# Designing a minibinder against a DUF306 protein

The target was a DUF306 domain-containing protein from Actinomycetota, and the sequence used may represent one domain of it. Its binding site spanned several strands and the adjoining loops, where leucines, prolines and other nonpolar residues lay among serines, threonines and arginines.

Target sequence: MHPIIGTWDVSLKTPIGTLSAIYIFSDAGGALTGTASTTSEAVPLAAIDCDGPRVTWRQSVTRPMRLNLDFDVVVDGQTLTGHSRAGRLPRTAVTGTRRATRED

Starting binder sequence: NQQQQEQQLMEQLLSQFTDRQLRRLWYRLMRERREARRNGDPELLARLERQLQIIMPLILYAWLNNYENEEEEEEEEEEEEEEEEEEEEEEDD

Co-folded model of the target and the binder:
């Protein structure tokens, strides 16, 4: 059981606002897989690696240009924290919460 | 409210660029950043990184929301950026 499995509401804190994205991690046939959800589709993540509570992965953006985003986070129960990095740029702070069961 | 205002700002900024214009701006800034790093010009490097830190979230927002300004798909100029990525010029910080 990997602690990252599940659905996460992820926030990237940027200078012009917070970006929100949904990441879903699953165990498919014994392998850890993941997707990032856009408004129109789910796009697969690559190079997912776990080291205890630490998880890294790569997200390749292809439009409007090709850009690799590397995520490096630590999972702590219902939250994850860490950063993402677009190749050559300074890191962007990332936080996430496990999508909870609907409450009241 | 504040989150709604942030999303409206991102869309307003995106509307000022076609996809091609945004892509060309990104590549130009990245190229200038590479030159500034090679020349050892830390003040220029910092200024360019501030600009890129503003542009990067716009790219991500457009991608996450499937925002398009009726442009061609990738042109051959992305080959320049692909070559840069193939070189793995990430500093390995």
């Amino acid at each position: 059981m990997h602690p990252i499995i599940g659905t996460w509401d992820v926030s990237l804190k940027t200078p012009i606002g917070t970006l929100s994205a949904i990441y879903i991690f699953s165990d498919a046939g014994g392998a850890l897989t993941g997707t990032a959800s856009t408004t129109s589709e789910a796009v697969p993540l690559a190079a997912i690696d776990c080291d205890g509570p630490r998880v890294t992965w790569r997200q390749s953006v292809t439009r409007p240009m090709r850009l690799n985003l590397d995520f490096d986070v630590v999972v702590d129960g219902q939250t994850l924290t860490g950063h993402s990095r677009a190749g050559r740029l300074p890191r962007t702070a990332v936080t996430g919460t496990r999508r909870a069961t609907r409450e009241d | 409210n504040q989150q709604q205002q942030e999303q409206q700002l991102m869309e307003q900024l995106l509307s000022q660029f076609t996809d091609r214009q945004l892509r060309r701006l990104w590549y130009r800034l990245m190229r200038e950043r590479r030159e500034a790093r090679r020349n050892g010009d830390p003040e220029l490097l910092a200024r360019l990184e501030r600009q890129l830190q503003i542009i990067m979230p716009l790219i991500l927002y457009a991608w996450l929301n499937n925002y398009e300004n009726e442009e061609e798909e990738e042109e051959e100029e992305e080959e320049e950026e692909e070559e840069e990525e193939e070189e793995e010029e990430e500093e390995d910080d």

All structures here were predicted, and every statement about binding came from scoring their interfaces, not from measurement.

The 93-residue binder had three helices and a long, glutamate-rich tail. Its first helix met target Ile16 through Leu19, its second lay against target Pro64, Met65 and Leu89, and its third ran across the site from target Pro90 to Thr39. Each variant was made from the parent sequence, meaning the best design up to that point, and compared with it.

## The first helix and the target's leucines

Mutating binder methionine 10 to phenylalanine was computed to be favorable. The methionine, in the first helix, had rested against target Ile16, Gly17 and Leu19. Phenylalanine kept those partners and added target Thr18, against which binder Glu6 now also settled. A broad, flat ring probably suited the surface around a glycine, where no side chain covers the backbone. Phe10 was carried forward.

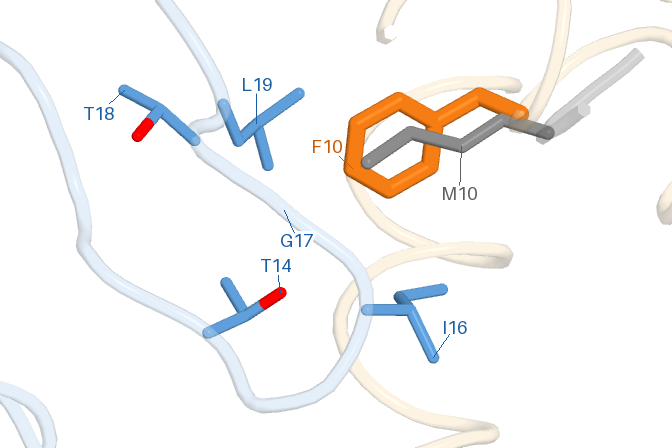
Binder methionine 10 (gray) to phenylalanine (orange), with target Thr14, Ile16, Gly17, Thr18 and Leu19 in blue. Dashes in these pictures mark polar contacts in a single prediction; some don't hold up in repeat predictions, and the text doesn't count them.

A variant combining binder leucine 52 to arginine with glutamate 91 to arginine ranked far lower. In the third helix, Arg52 still met target Leu89, as leucine had, while tail position 91 lost a glancing contact with target Arg88. Nearby contacts shifted: binder Arg33 left target Leu89, binder Glu49 left target Pro90, and binder Met56 exchanged target Leu69 for Leu67 and Leu89. A charge beside a nonpolar patch may have disturbed the packing, although the two mutations could not be judged separately.

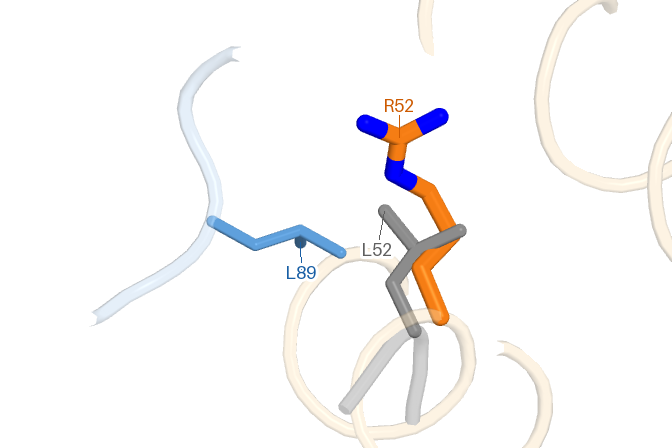
Binder leucine 52 to arginine, beside target Leu89.

With binder leucine 60 changed to glutamine, predicted affinity was much lower. Leu60 had reached from the third helix to target Leu19 and Leu69, and the variant could not be placed reliably on the target. A polar amide between leucines may have been costly in this particular sequence, but there were no new contacts against which to check that idea. The parent sequence stayed as it was.

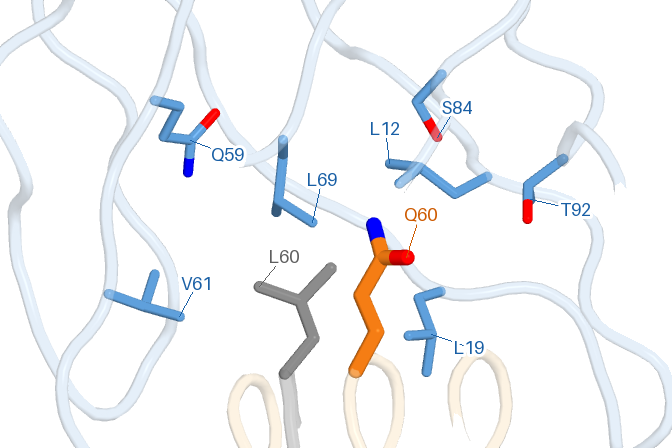
Binder leucine 60 to glutamine, among target residues including Leu12, Leu19, Val61 and Leu69.

## The acidic tail and the third helix

Changing binder glutamate 91 to alanine left the ranking essentially unchanged. The glutamate had only grazed target Arg88, and alanine found no lasting partner. Any attraction between those opposite charges apparently mattered little, and the mutation was not kept.

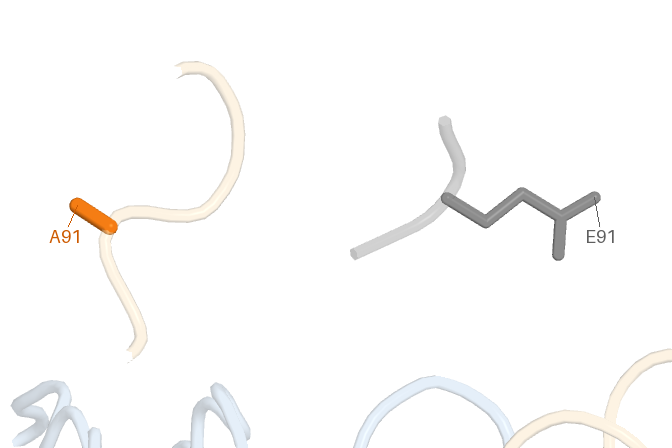
Binder glutamate 91 to alanine, with the parent overlaid on the new pose and no target residue near enough to draw.

Together, binder glutamate 6 to aspartate, isoleucine 59 to tyrosine and glutamate 91 to leucine were computed to be strongly unfavorable. In the parent sequence, Glu6 had hydrogen-bonded to the backbone of target Thr18, and binder Ile59 had fitted against target Pro64 and Met65. The variant gave no trustworthy complex. Tyrosine may have crowded that target loop, but the loss could not be assigned to any one mutation.

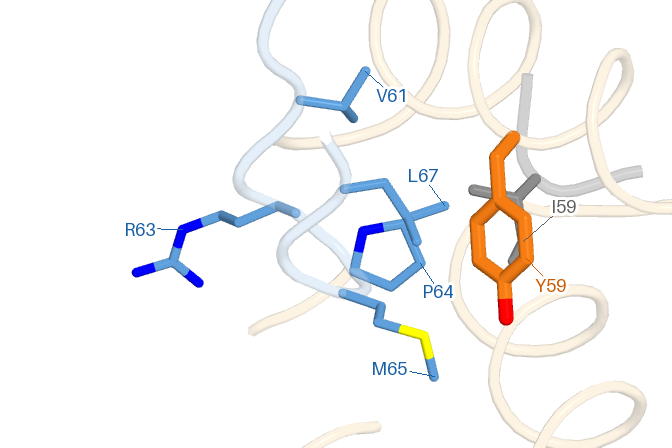
Binder isoleucine 59 to tyrosine, with target Val61, Arg63, Pro64, Met65 and Leu67.

Binder proline 57 to alanine, paired with glutamate 88 to arginine, gave higher predicted affinity. Alanine touched target Thr14 and Ile16, just as proline had, and binder position 88 had no regular partner before or after. Elsewhere, binder Gln53 and Ile54 gained target Pro15, and binder Met30 gained target Leu89, while some packing with target Thr18 and Arg63 was lost. Proline cannot donate a helical backbone hydrogen bond, so its removal may have let the third helix sit better, though the tail mutation could also have contributed. Both entered the parent sequence.

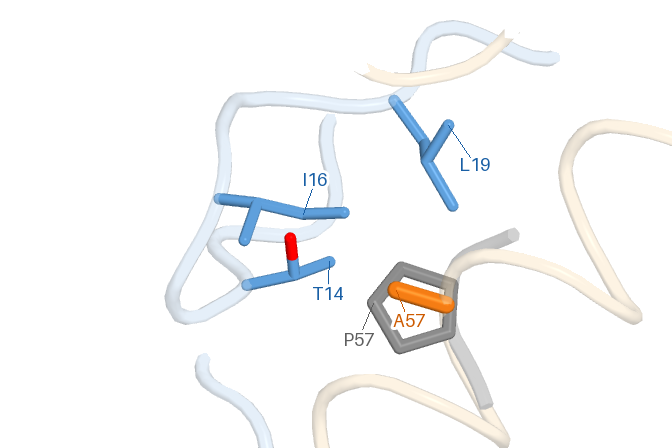
Binder proline 57 to alanine, near target Thr14, Ile16 and Leu19.

## The second helix and the edges of the site

The variant with binder arginine 23 to lysine and leucine 58 to methionine ranked much lower. Arg23, in the second helix, had lain against target Met65, and binder Leu58 against target Ile16. Although both mutations preserved chemical class, no dependable binding arrangement emerged. Side-chain shape may have mattered at either position or both.

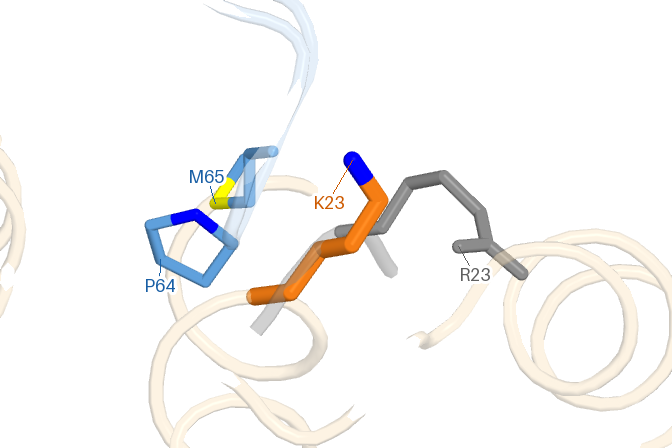
Binder arginine 23 to lysine, beside target Pro64 and Met65.

Predicted affinity held about level when binder glutamate 77 was mutated to tryptophan. Neither side chain engaged the target consistently from this tail position, and binder Met30 slipped away from target Leu89. The large ring presumably had no surface to cover, and it was not retained.

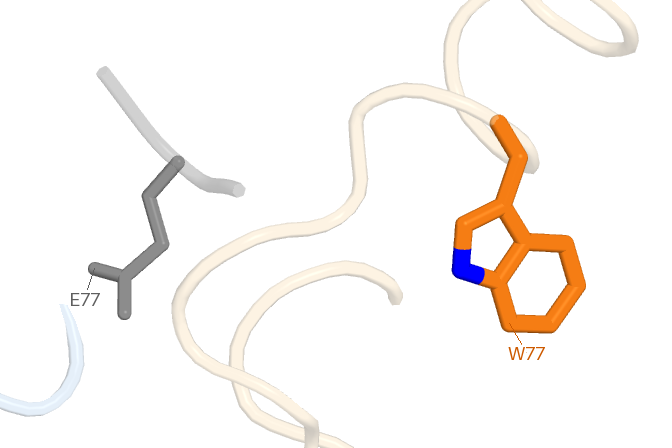
Binder glutamate 77 to tryptophan, with the parent superimposed on the new pose and no target residue in range.

Binder glutamate 6 to leucine was computed to be roughly neutral. The hydrogen bond to the backbone of target Thr18 disappeared, and leucine merely brushed target Ile16, Gly17 and Thr18. Binder Phe10 lost target Gly17 and binder Met30 lost target Leu89, while binder Leu22 gained target Pro64. The hydrogen bond thus seemed dispensable, perhaps because water could replace it. The parent sequence kept Glu6.

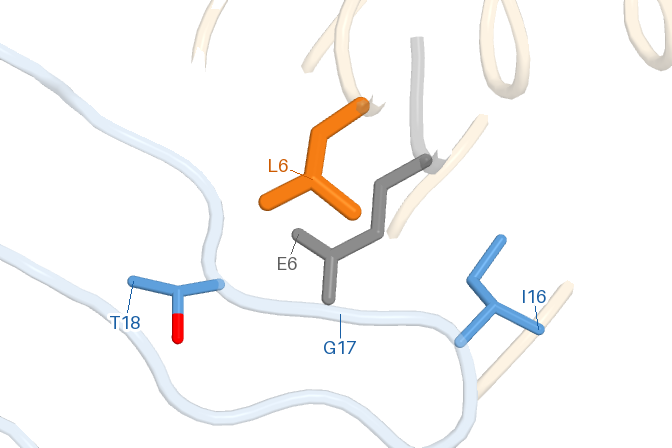
Binder glutamate 6 to leucine, with target Ile16, Gly17 and Thr18.

After mutation of binder arginine 33 to glutamine, predicted affinity was far lower. From the second helix, the arginine had hydrogen-bonded to the backbone of target Arg88 and leaned against target Leu89. With glutamine, the binder's placement became uncertain. The shorter, neutral side chain probably could not supply both the reach to that backbone and the contact with the leucine.

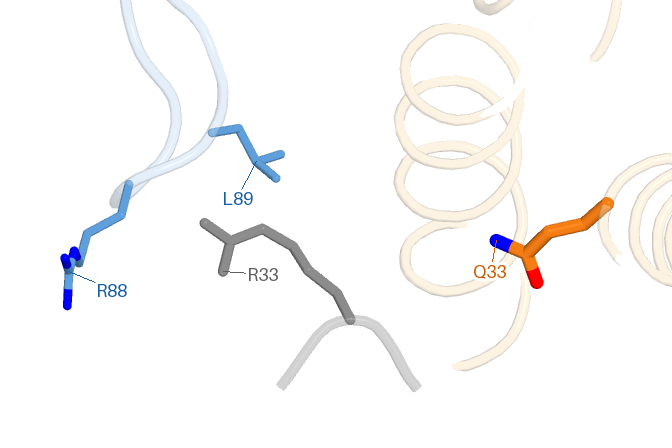
Binder arginine 33 to glutamine near target Arg88 and Leu89, with the variant overlaid on the parent's pose.

Binder aspartate 19 to asparagine plus glutamate 85 to tyrosine was computed to be highly unfavorable. Asp19, in the second helix, had touched target Pro64, whereas binder Glu85 in the tail had no persistent partner. The variant could not be docked with confidence, and the earlier contacts did not explain so large a drop.

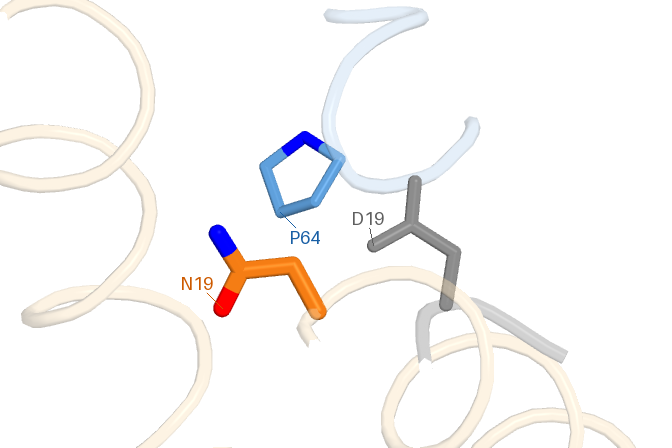
Binder aspartate 19 to asparagine, next to target Pro64.

## The third helix, its following loop and outlying positions

A variant carrying binder glutamine 53 to serine, leucine 60 to glutamine and asparagine 66 to aspartate ranked higher. Ser53 stayed against target Pro15 but gave up a hydrogen bond to the backbone of target Pro90. Binder Gln60 met target Leu19 and Leu69, as leucine had, and binder Met56 lost target Leu67. Just past the third helix, binder Asn66 had only skimmed target Thr39 and Ser40. Aspartate now hydrogen-bonded to the backbone of both and to the serine's side chain.

A carboxylate is a good acceptor for backbone amides and hydroxyls, so it may have anchored this end of the helix, although no variant isolated its effect. Leucine 60 to glutamine had ranked far lower on its own in an earlier parent sequence, so its effect evidently depended on the surrounding residues. All three mutations were carried forward.

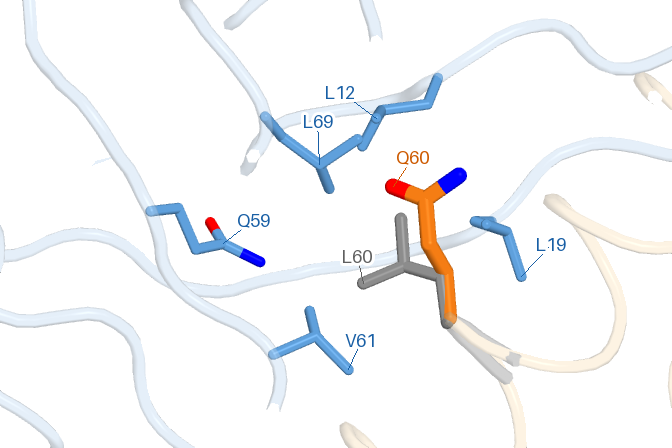
Binder leucine 60 to glutamine, with target Leu12, Leu19, Gln59, Val61 and Leu69.

Mutating binder glutamate 83 to lysine made no appreciable difference to predicted affinity. This tail position held no stable contact with either charge, which probably explained the indifference. Binder Met56 regained target Leu67, but the variant was not adopted.

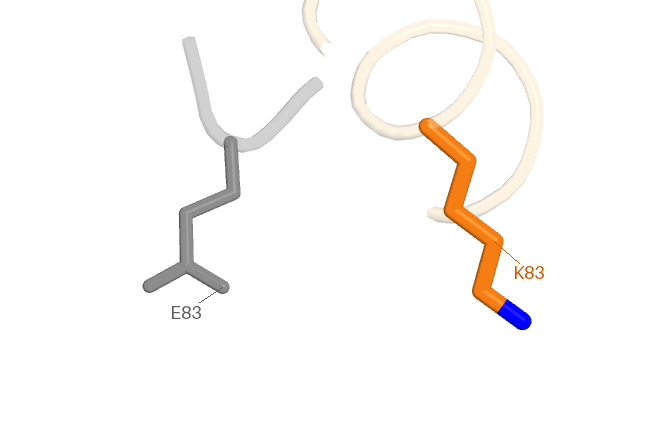
Binder glutamate 83 to lysine, with the parent overlaid on the new pose and no target residue close enough to show.

With binder arginine 24 to lysine and glutamate 90 to alanine, the design ranked alongside the parent sequence. Neither position, one in the second helix and one in the tail, stayed in touch with the target before or after. Binder Ile59 lost target Leu67 at no evident cost, and neither mutation was kept.

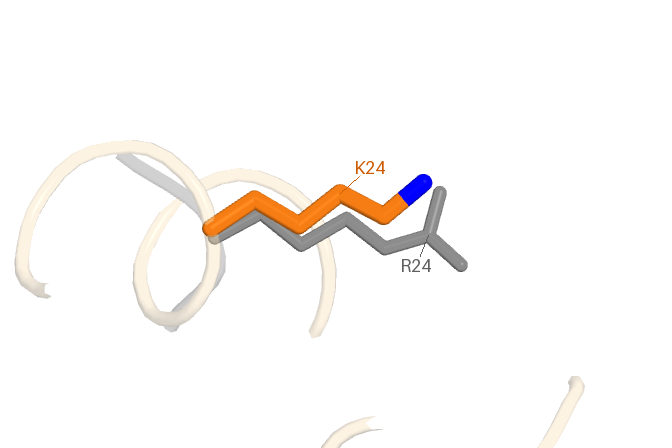
Binder arginine 24 to lysine, with no target residue within drawing distance.

The combination of binder serine 53 to methionine, glutamine 60 to isoleucine and aspartate 66 to glycine was computed to be about neutral. Methionine reached target Pro90 as well as Pro15, and isoleucine retained target Leu19 and Leu69. Glycine lost the hydrogen bonds to target Thr39 and Ser40, and binder Trp63 lost target Ala36. Better nonpolar packing may have offset the missing polar anchor. The parent sequence was unchanged.

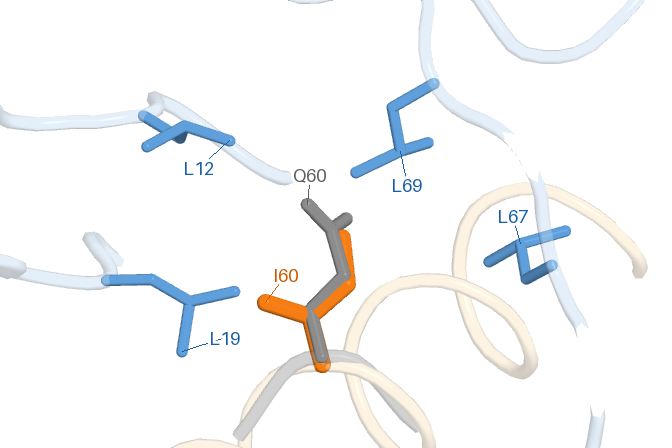
Binder glutamine 60 to isoleucine, among target Leu12, Leu19, Leu67 and Leu69.

On its own, binder glutamate 85 to tyrosine left predicted affinity about the same and was not carried forward. Neither side chain settled on the target, though binder Met56 regained target Leu67. This pointed toward binder aspartate 19 to asparagine as the cause of the earlier paired loss, with the caution that the parent sequence had changed in between.

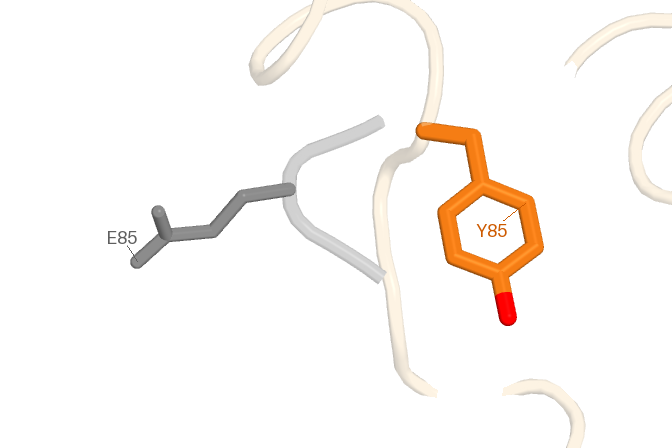
Binder glutamate 85 to tyrosine, with the parent superimposed on the new pose and no target residue nearby to draw.

## The whole interface

The best design differed from the start at binder Phe10, Ser53, Ala57, Gln60, Asp66 and Arg88. It ranked far higher than the starting sequence, and its interface was predicted with confidence.

Final binder sequence: NQQQQEQQLFEQLLSQFTDRQLRRLWYRLMRERREARRNGDPELLARLERQLSIIMALIQYAWLNDYENEEEEEEEEEEEEEEEEEEREEEDD

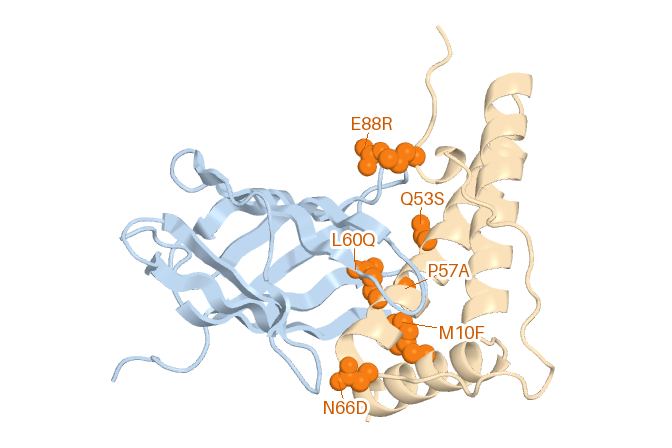
The final complex, with the target in pale blue, the binder in pale orange and side chains that differ from the start as orange spheres.

The predictions favored a binder that covered the target's nonpolar patches and hydrogen-bonded to the loops around them. Over target Ile16 to Leu19, they preferred an aromatic ring at binder position 10, and the best design had a helix-compatible alanine at 57. Binder Trp26, Leu52 and Ile59 covered the surface formed by target Pro64, Met65, Leu67 and Leu89, while binder Trp63 lay against target Val43 and Val61, although neither tryptophan was varied. For polar anchors, the predictions favored a long donor, binder Arg33, at the backbone of target Arg88 and, less certainly, an acceptor, binder Asp66, at target Thr39 and Ser40. Binder position 60 accommodated leucine or isoleucine, but glutamine only alongside other changes.

The clearest change to avoid was shortening binder Arg33 to glutamine. Arginine at binder position 52, tyrosine at 59, aspartate at 6 and conservative replacements at 19, 23 and 58 also appeared in variants with much lower predicted affinity, though always with other mutations. Mutations confined to the acidic tail brought no predicted gain.